# Substitutions in a minibinder against ribosome-binding factor A

The target is ribosome-binding factor A from Fokinia.

Target sequence: MYNHYFKGQAPSNRQAMLAKAIRNEIALLAVRGELLEYGISGEEVTITGSNISRDLKNASVFVHINNFLNSKDSKENGNSAPYDLLLKNFENAKHFIRSKICAAMSMRYVPQLYFKRDHSIDALHEIDVVIRSLSN

Starting binder sequence: QHFPPLDKLKYIIDNQPYTKEDIEKLQKLHEKLFPLSEGDPTLQDIVRQFGNLIIEMTEKYEREHN

The predicted pose of the binder on its target:
Amino acid sequence: MYNHYFKGQAPSNRQAMLAKAIRNEIALLAVRGELLEYGISGEEVTITGSNISRDLKNASVFVHINNFLNSKDSKENGNSAPYDLLLKNFENAKHFIRSKICAAMSMRYVPQLYFKRDHSIDALHEIDVVIRSLSN
Amino acid sequence: QHFPPLDKLKYIIDNQPYTKEDIEKLQKLHEKLFPLSEGDPTLQDIVRQFGNLIIEMTEKYEREHN
Repeated sequence: MYNHYFKGQAPSNRQAMLAKAIRNEIALLAVRGELLEYGISGEEVTITGSNISRDLKNASVFVHINNFLNSKDSKENGNSAPYDLLLKNFENAKHFIRSKICAAMSMRYVPQLYFKRDHSIDALHEIDVVIRSLSN
Repeated sequence: QHFPPLDKLKYIIDNQPYTKEDIEKLQKLHEKLFPLSEGDPTLQDIVRQFGNLIIEMTEKYEREHN
């Protein structure tokens, strides 16, 4: 019998350590200004985490635009243009980022990177808004 | 592991009245957030805890309105 918790889907120690290292290296590149030529500002963007596949070949990298919910763009429903641009910039930077990870971690084969918007901070905000709207 | 908005919701469940319409508002948001959580462990944890609180709300509402 299987359990909903997906015991076969839990990350191994190698997955967790590699995911953390990839996130940390990309964040370091951003802080050092090495991504500025790709239009990625380390002051405006947070690399919030990563998740790596069990075969260690694919990594999802989650990115957040700092103060996005306070910006004018976020107040218009369906205005994803800042994230669309950010994710395109990361895709343009993908090969540079992979080469830096390869060098920093002495890896022969660096995972393919897939950059995604981190929805967690915005999701918690939306939950808080709805909770405050309850009829009590 | 604790997310402050979810702690607020737990407090409401335990200490305050709420309506079926309140539950439906939360269910609609849960349905919106669930597909966004694919491949995102942090959001999956948020959505799981949120969904479990909505189940708890619903069960308490049913007990009190039978």

Every structure and outcome here is a computed prediction, not a measurement.

## 1. K32→R

K32, in the binder's second helix, forms a salt bridge with target E126. Does K32→R favour predicted binding or disfavour it?

Prediction: Neither, it seems. R32 makes the same salt bridge, so either positively charged side chain probably serves this glutamate. The starting design remains the current lead.

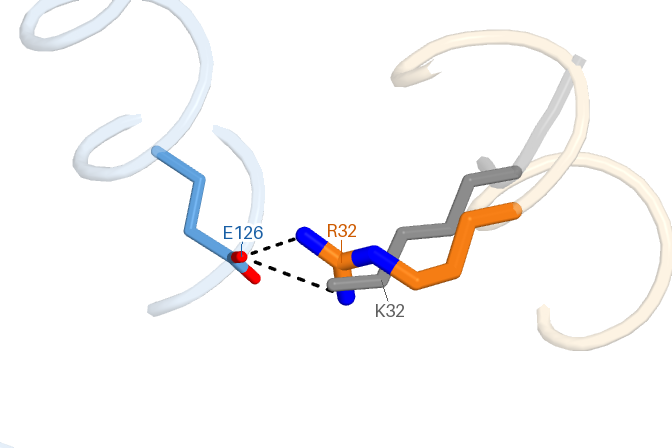
K32→R beside target E126, with the old side chain in gray, the new one in orange and the target in blue. Dashes in these pictures mark polar contacts in a single prediction; a bond that most other predictions lack is treated as absent in the text.

## 2. L43→M

L43, in the binder's third helix, hydrogen-bonds through its backbone to target S120. Would L43→M strengthen the binder's modelled grip?

Prediction: Yes, it strengthens binding. M43 rests against target H119, S120 and A123. Methionine is longer than leucine and unbranched, which may let it settle along this turn of the target helix. The mutant becomes the current lead.

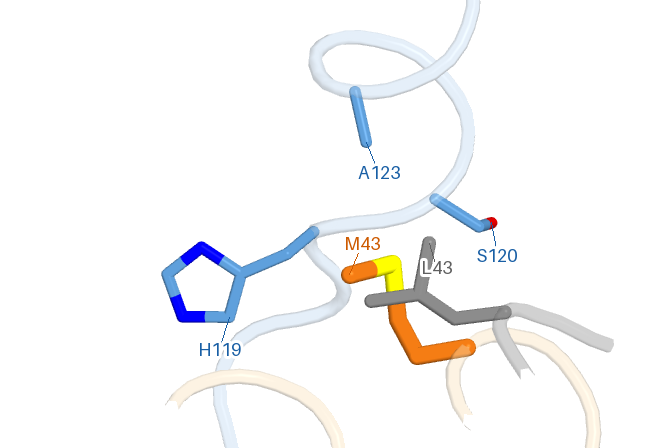
L43→M with target H119, S120 and A123.

## 3. N52→Q

N52, in the binder's third helix, lies against target Y5. Is N52→Q expected to hurt or help binding?

Prediction: Neither. Q52 has no lasting contact, and the binder shifts: D40 and P41 leave the target's strand residues, while F3 meets target Y2 and P41 meets target H4 and Y5. These gains may offset the losses. The substitution is not kept.

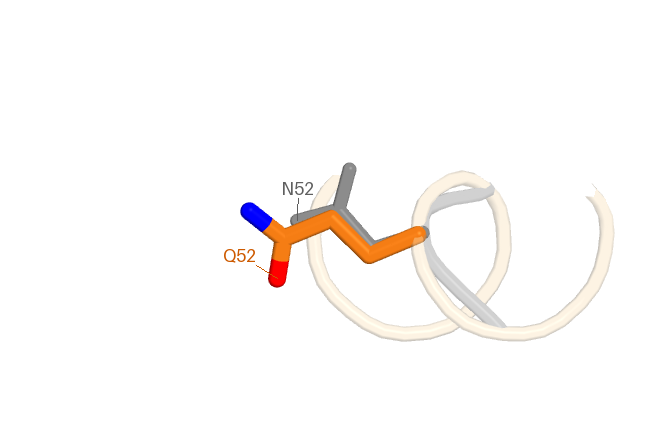
N52→Q, with the earlier binder superimposed on the new pose and no target residue near enough to show.

## 4. L36→A

L36, in the binder's second helix, contacts target H119. Would dropping L36→A from the panel mean missing a better predicted binder?

Prediction: No, drop it; binding declines. A36 no longer holds H119, and binder P5 loses target I127. New contacts from binder Q27 and F34 to target Y2 and F6 apparently do not compensate. Alanine is probably too short to cover the histidine ring.

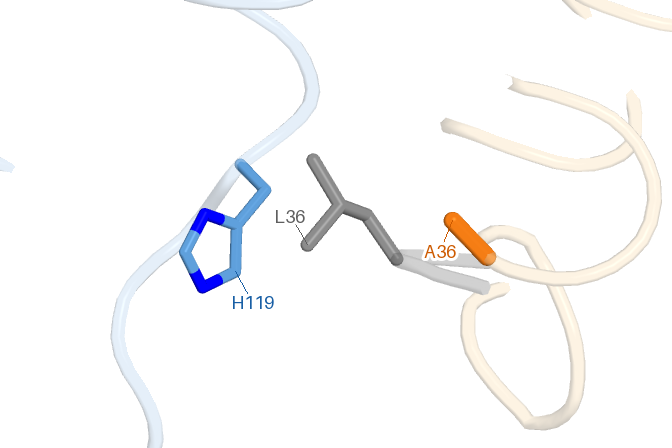
L36→A with target H119.

## 5. L6→K

L6, in the binder's first helix, touches target I127. Is L6→K predicted to favour binding or disfavour it?

Prediction: Neither, it seems. K6 makes no stable contact and binder P5 loses target D128, but binder F3 picks up target I127 and P4 reaches target L124. Neighbours may thus stand in for the missing leucine. The current lead keeps L6.

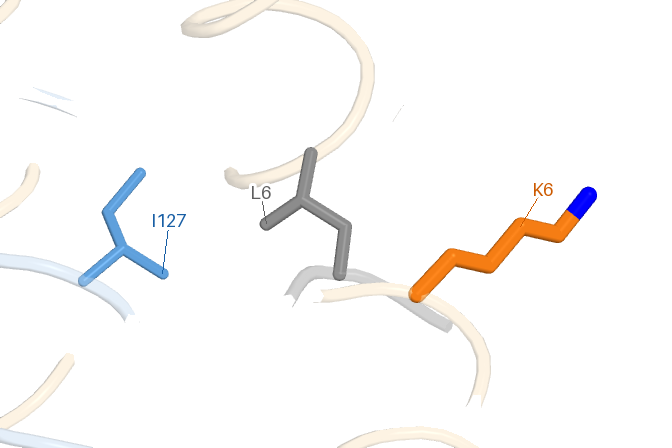
L6→K with target I127.

## 6. D40→M

D40, in the loop between the binder's second and third helices, sits against target F62, near the like charge of target D118. Would D40→M strengthen the computed grip?

Prediction: No, it weakens the grip greatly. The mutant cannot be placed reliably on the target, so its contacts are unknown. Methionine removes the charge repulsion, but a long nonpolar chain may suit this loop poorly. D40 stays.

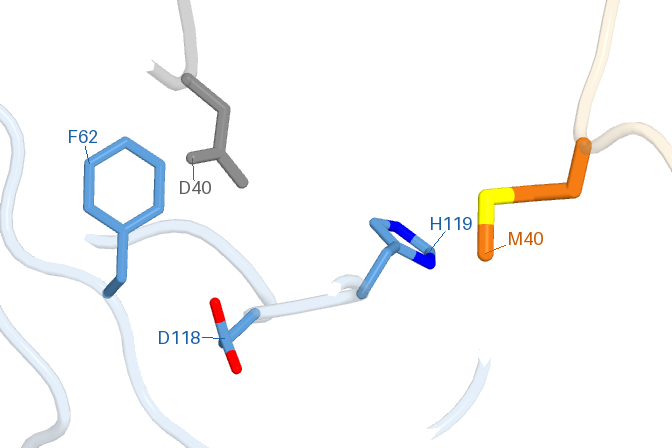
D40→M superimposed on the earlier design's pose, with target F62, D118 and H119.

## 7. I12→Q

I12, in the binder's first helix, only grazes target I131 and L134. Does I12→Q hurt or help predicted binding?

Prediction: Neither. Q12 brushes the same residues just as lightly. The isoleucine probably buries so little against the target that a polar replacement costs almost nothing. The current lead is unchanged.

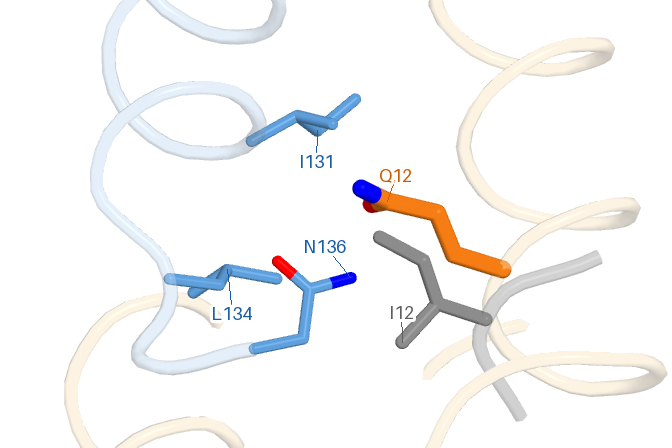
I12→Q with target I131, L134 and N136.

## 8. E59→W

E59, in the binder's third helix, has no persistent contact with the target in the current lead. Would leaving out E59→W mean overlooking a better predicted binder?

Prediction: No, it binds about the same. W59 reaches target Y5, but that residue lies in the N-terminal loop, which may be too mobile to reward an added aromatic contact. E59 is retained.

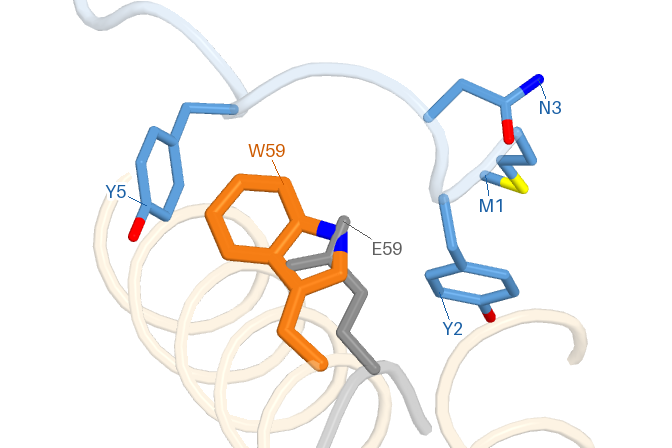
E59→W with target M1, Y2, N3 and Y5.

## 9. P17→I

P17, in the loop after the binder's first helix, makes glancing contact with target N136. Does P17→I favour or disfavour modelled binding?

Prediction: Apparently neither. I17 finds no steady partner on the target, suggesting that this position is too peripheral for a branched hydrophobic side chain to contribute. The proline stays.

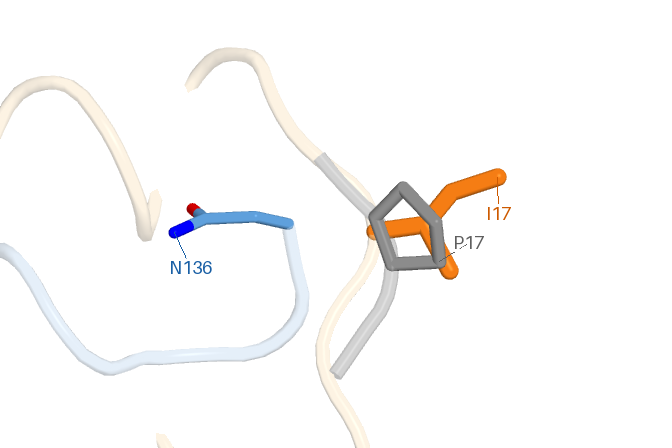
P17→I with target N136.

## 10. L33→P

L33, in the binder's second helix, nestles against target A123 and I127. Would L33→P be expected to tighten the binder's hold?

Prediction: No, it weakens the hold severely. P33 keeps neither contact, and the binder adopts a different pose. Proline both removes leucine's hydrophobic reach and lacks the backbone NH needed for a helical hydrogen bond; either effect could be responsible. The mutant is discarded.

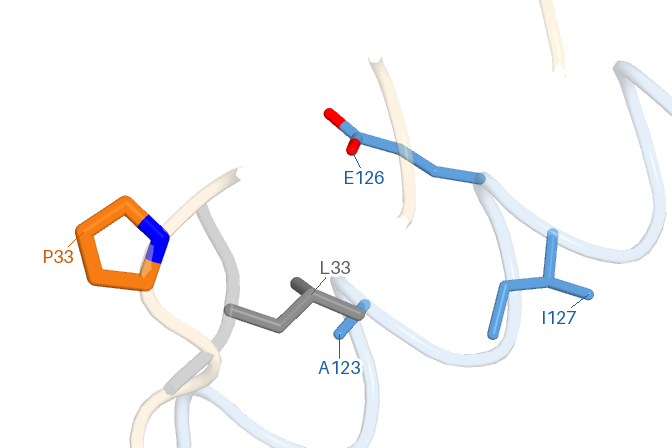
L33→P with target A123, E126 and I127.

## 11. D40→N

The binder's loop residue D40 touches target F62, with its negative charge close to target D118. Can you say whether D40→N hurts or helps predicted binding?

Prediction: It helps. N40 keeps the F62 contact and hydrogen-bonds to D118. The backbone of binder G39 now bonds to target N51, and binder F34 meets target F6, although P41 loses target F62. Asparagine likely turns repulsion into attraction while preserving aspartate's size and shape, as methionine could not. This mutant, carrying L43→M/D40→N, becomes the current lead.

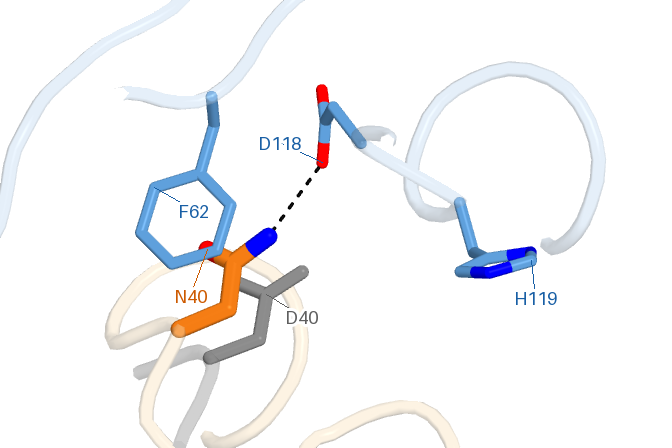
D40→N with target F62, D118 and H119.

## 12. L29→K

L29, in the binder's second helix, lies across target E126, I127 and V130. If L29→K were dropped from the panel, would a better predicted binder be lost?

Prediction: No, drop it; binding declines sharply. K29 still touches E126 and V130 and forms a salt bridge with E126, but gives up I127. The binder shifts, K32 loses its own bridge to target E126, and L6 and H30 part from target I127 and F6, respectively. The lysine seems merely to trade one salt bridge for another while spoiling hydrophobic packing.

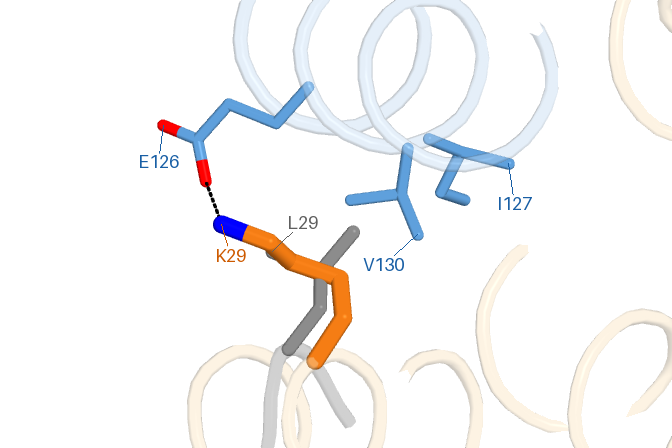
L29→K with target E126, I127 and V130.

## 13. P17→F

In the current lead, the loop residue P17 has no consistent contact with the target. Does P17→F favour computed binding or disfavour it?

Prediction: Neither, it seems. F17 only skims target S135. As with isoleucine here, there is probably too little target surface nearby to bury a hydrophobic group. The substitution is not carried forward.

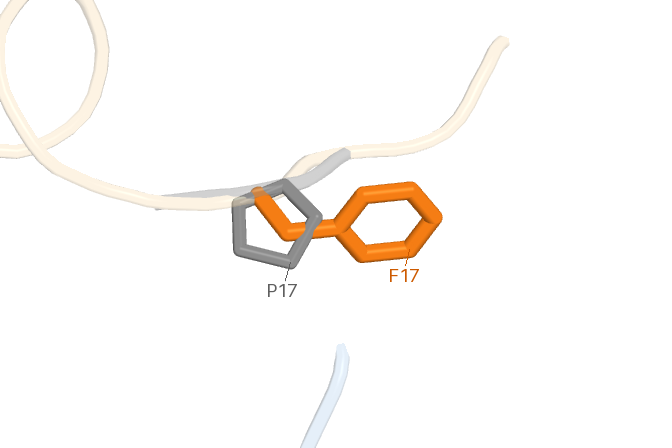
P17→F, with no target residue close enough to show.

## 14. I55→V

I55, in the binder's third helix, contacts target Y2, Y5 and F6. Would I55→V strengthen the predicted grip?

Prediction: No, binding stays roughly where it was. V55 keeps Y2 and Y5 and touches target H4 in place of F6. The target's N-terminal loop may simply adjust around the smaller side chain. The current lead keeps I55.

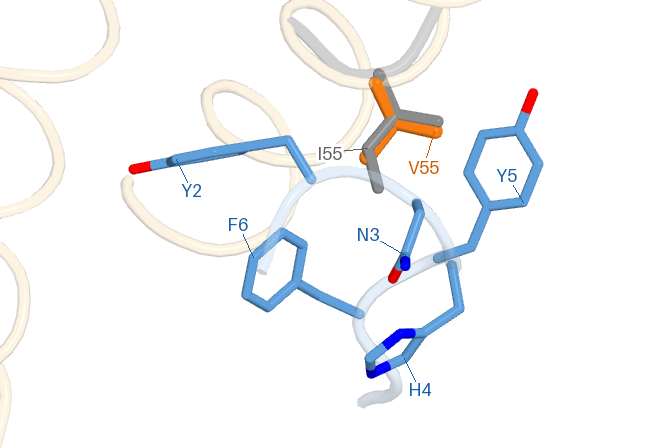
I55→V with target Y2, N3, H4, Y5 and F6.

## 15. L29→V

Binder L29 spans E126, I127 and V130 on the target helix. Is L29→V expected to hurt or help binding?

Prediction: It hurts. V29 retains E126 and V130 but misses I127, as do binder P5 and L6, while binder K32 gains packing against E126. Both valine and lysine lose I127, so leucine's nonpolar reach probably matters. Valine's smaller penalty may reflect its lack of charge. L29 stays.

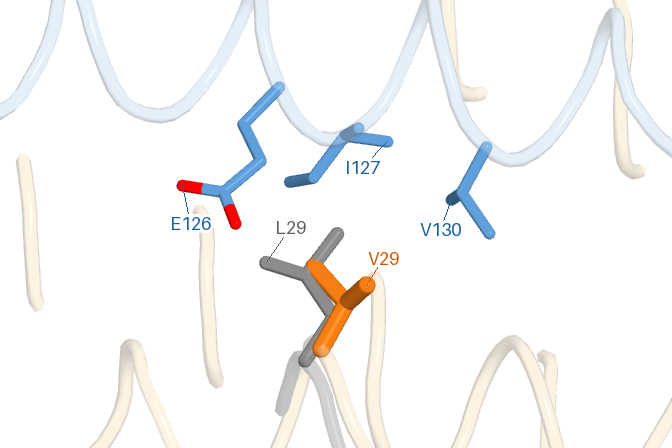
L29→V with target E126, I127 and V130.

## 16. N40→Q

The binder's loop residue N40 rests on target F62 and hydrogen-bonds to target D118. Would omitting N40→Q mean missing a better predicted binder?

Prediction: No, omit it; binding falls steeply. No dependable bound arrangement emerges, so contacts cannot explain the loss. Glutamine offers the same amide one methylene farther out. Since methionine also fares badly here, the site probably needs a short side chain.

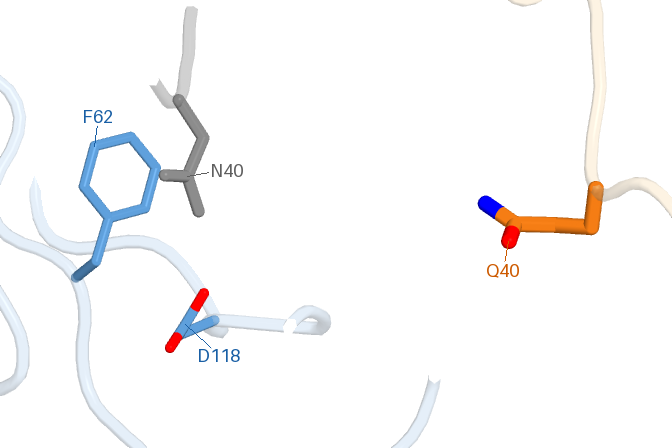
N40→Q superimposed on the earlier design's pose, with target F62 and D118.

## 17. I12→F

I12, in the binder's first helix, is only just in contact with target I131 and L134. Is I12→F predicted to favour binding or disfavour it?

Prediction: Seemingly neither. F12 settles against L134 and binder K8 meets I131, while binder F34 loses target F6. With glutamine also making little difference, this looks like a tolerant position at the rim. The current lead is unchanged.

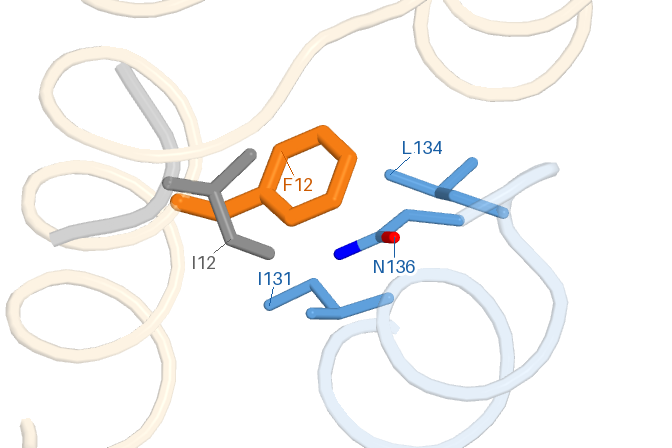
I12→F with target I131, L134 and N136.

## 18. N52→V

In the current lead's third helix, N52 touches target Y5 and F6 and hydrogen-bonds to the F6 backbone. Would N52→V strengthen the modelled grip?

Prediction: No, binding remains much the same. V52 has no sustained contact, and binder Q27 and H30 lose contacts with target Y2. The contacts do not explain why this costs so little, though the target's N-terminal loop may contribute less than it appears to. N52 is retained.

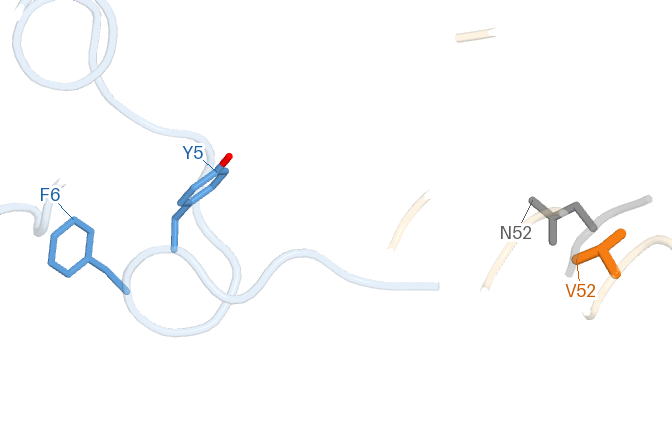
N52→V with target Y5 and F6.

## The final design

The best design overall carries L43→M/D40→N and is predicted to bind far better than the starting binder.

Final binder sequence: QHFPPLDKLKYIIDNQPYTKEDIEKLQKLHEKLFPLSEGNPTMQDIVRQFGNLIIEMTEKYEREHN

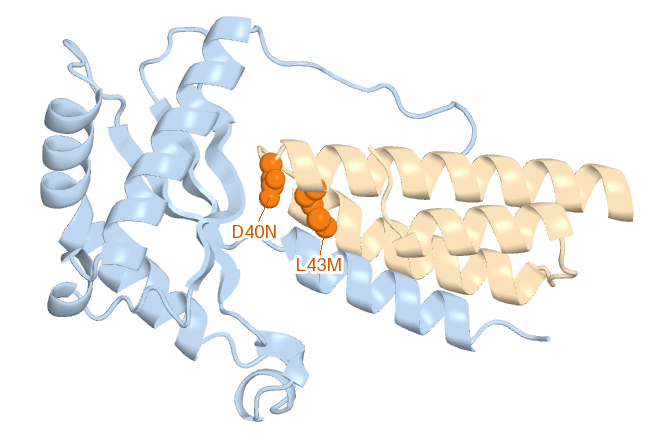
The final complex, with the target in pale blue, the binder in pale orange and the side chains from L43→M/D40→N as orange spheres.

## What this target wants from a binder

The predictions favour a hydrophobic face laid along the target's C-terminal helix. In the binder's second helix, that means leucine at 29 to reach target I127 and V130, at 33 to cover A123 and I127, and at 36 to meet H119. In the third helix, methionine is preferred to leucine at 43, against target H119, S120 and A123. At binder position 40, the predictions favour the short, neutral amide of asparagine, which can touch target F62 and hydrogen-bond to D118.

They disfavour shorter side chains at binder positions 29 and 36, lysine at 29, proline at 33, and the longer methionine or glutamine at 40. The substitutions tried at 6, 12, 17, 32, 52, 55 and 59 leave predicted binding about level, so contacts at the rim or with the target's N-terminal loop appear to matter less than a close fit along its helix and beside D118.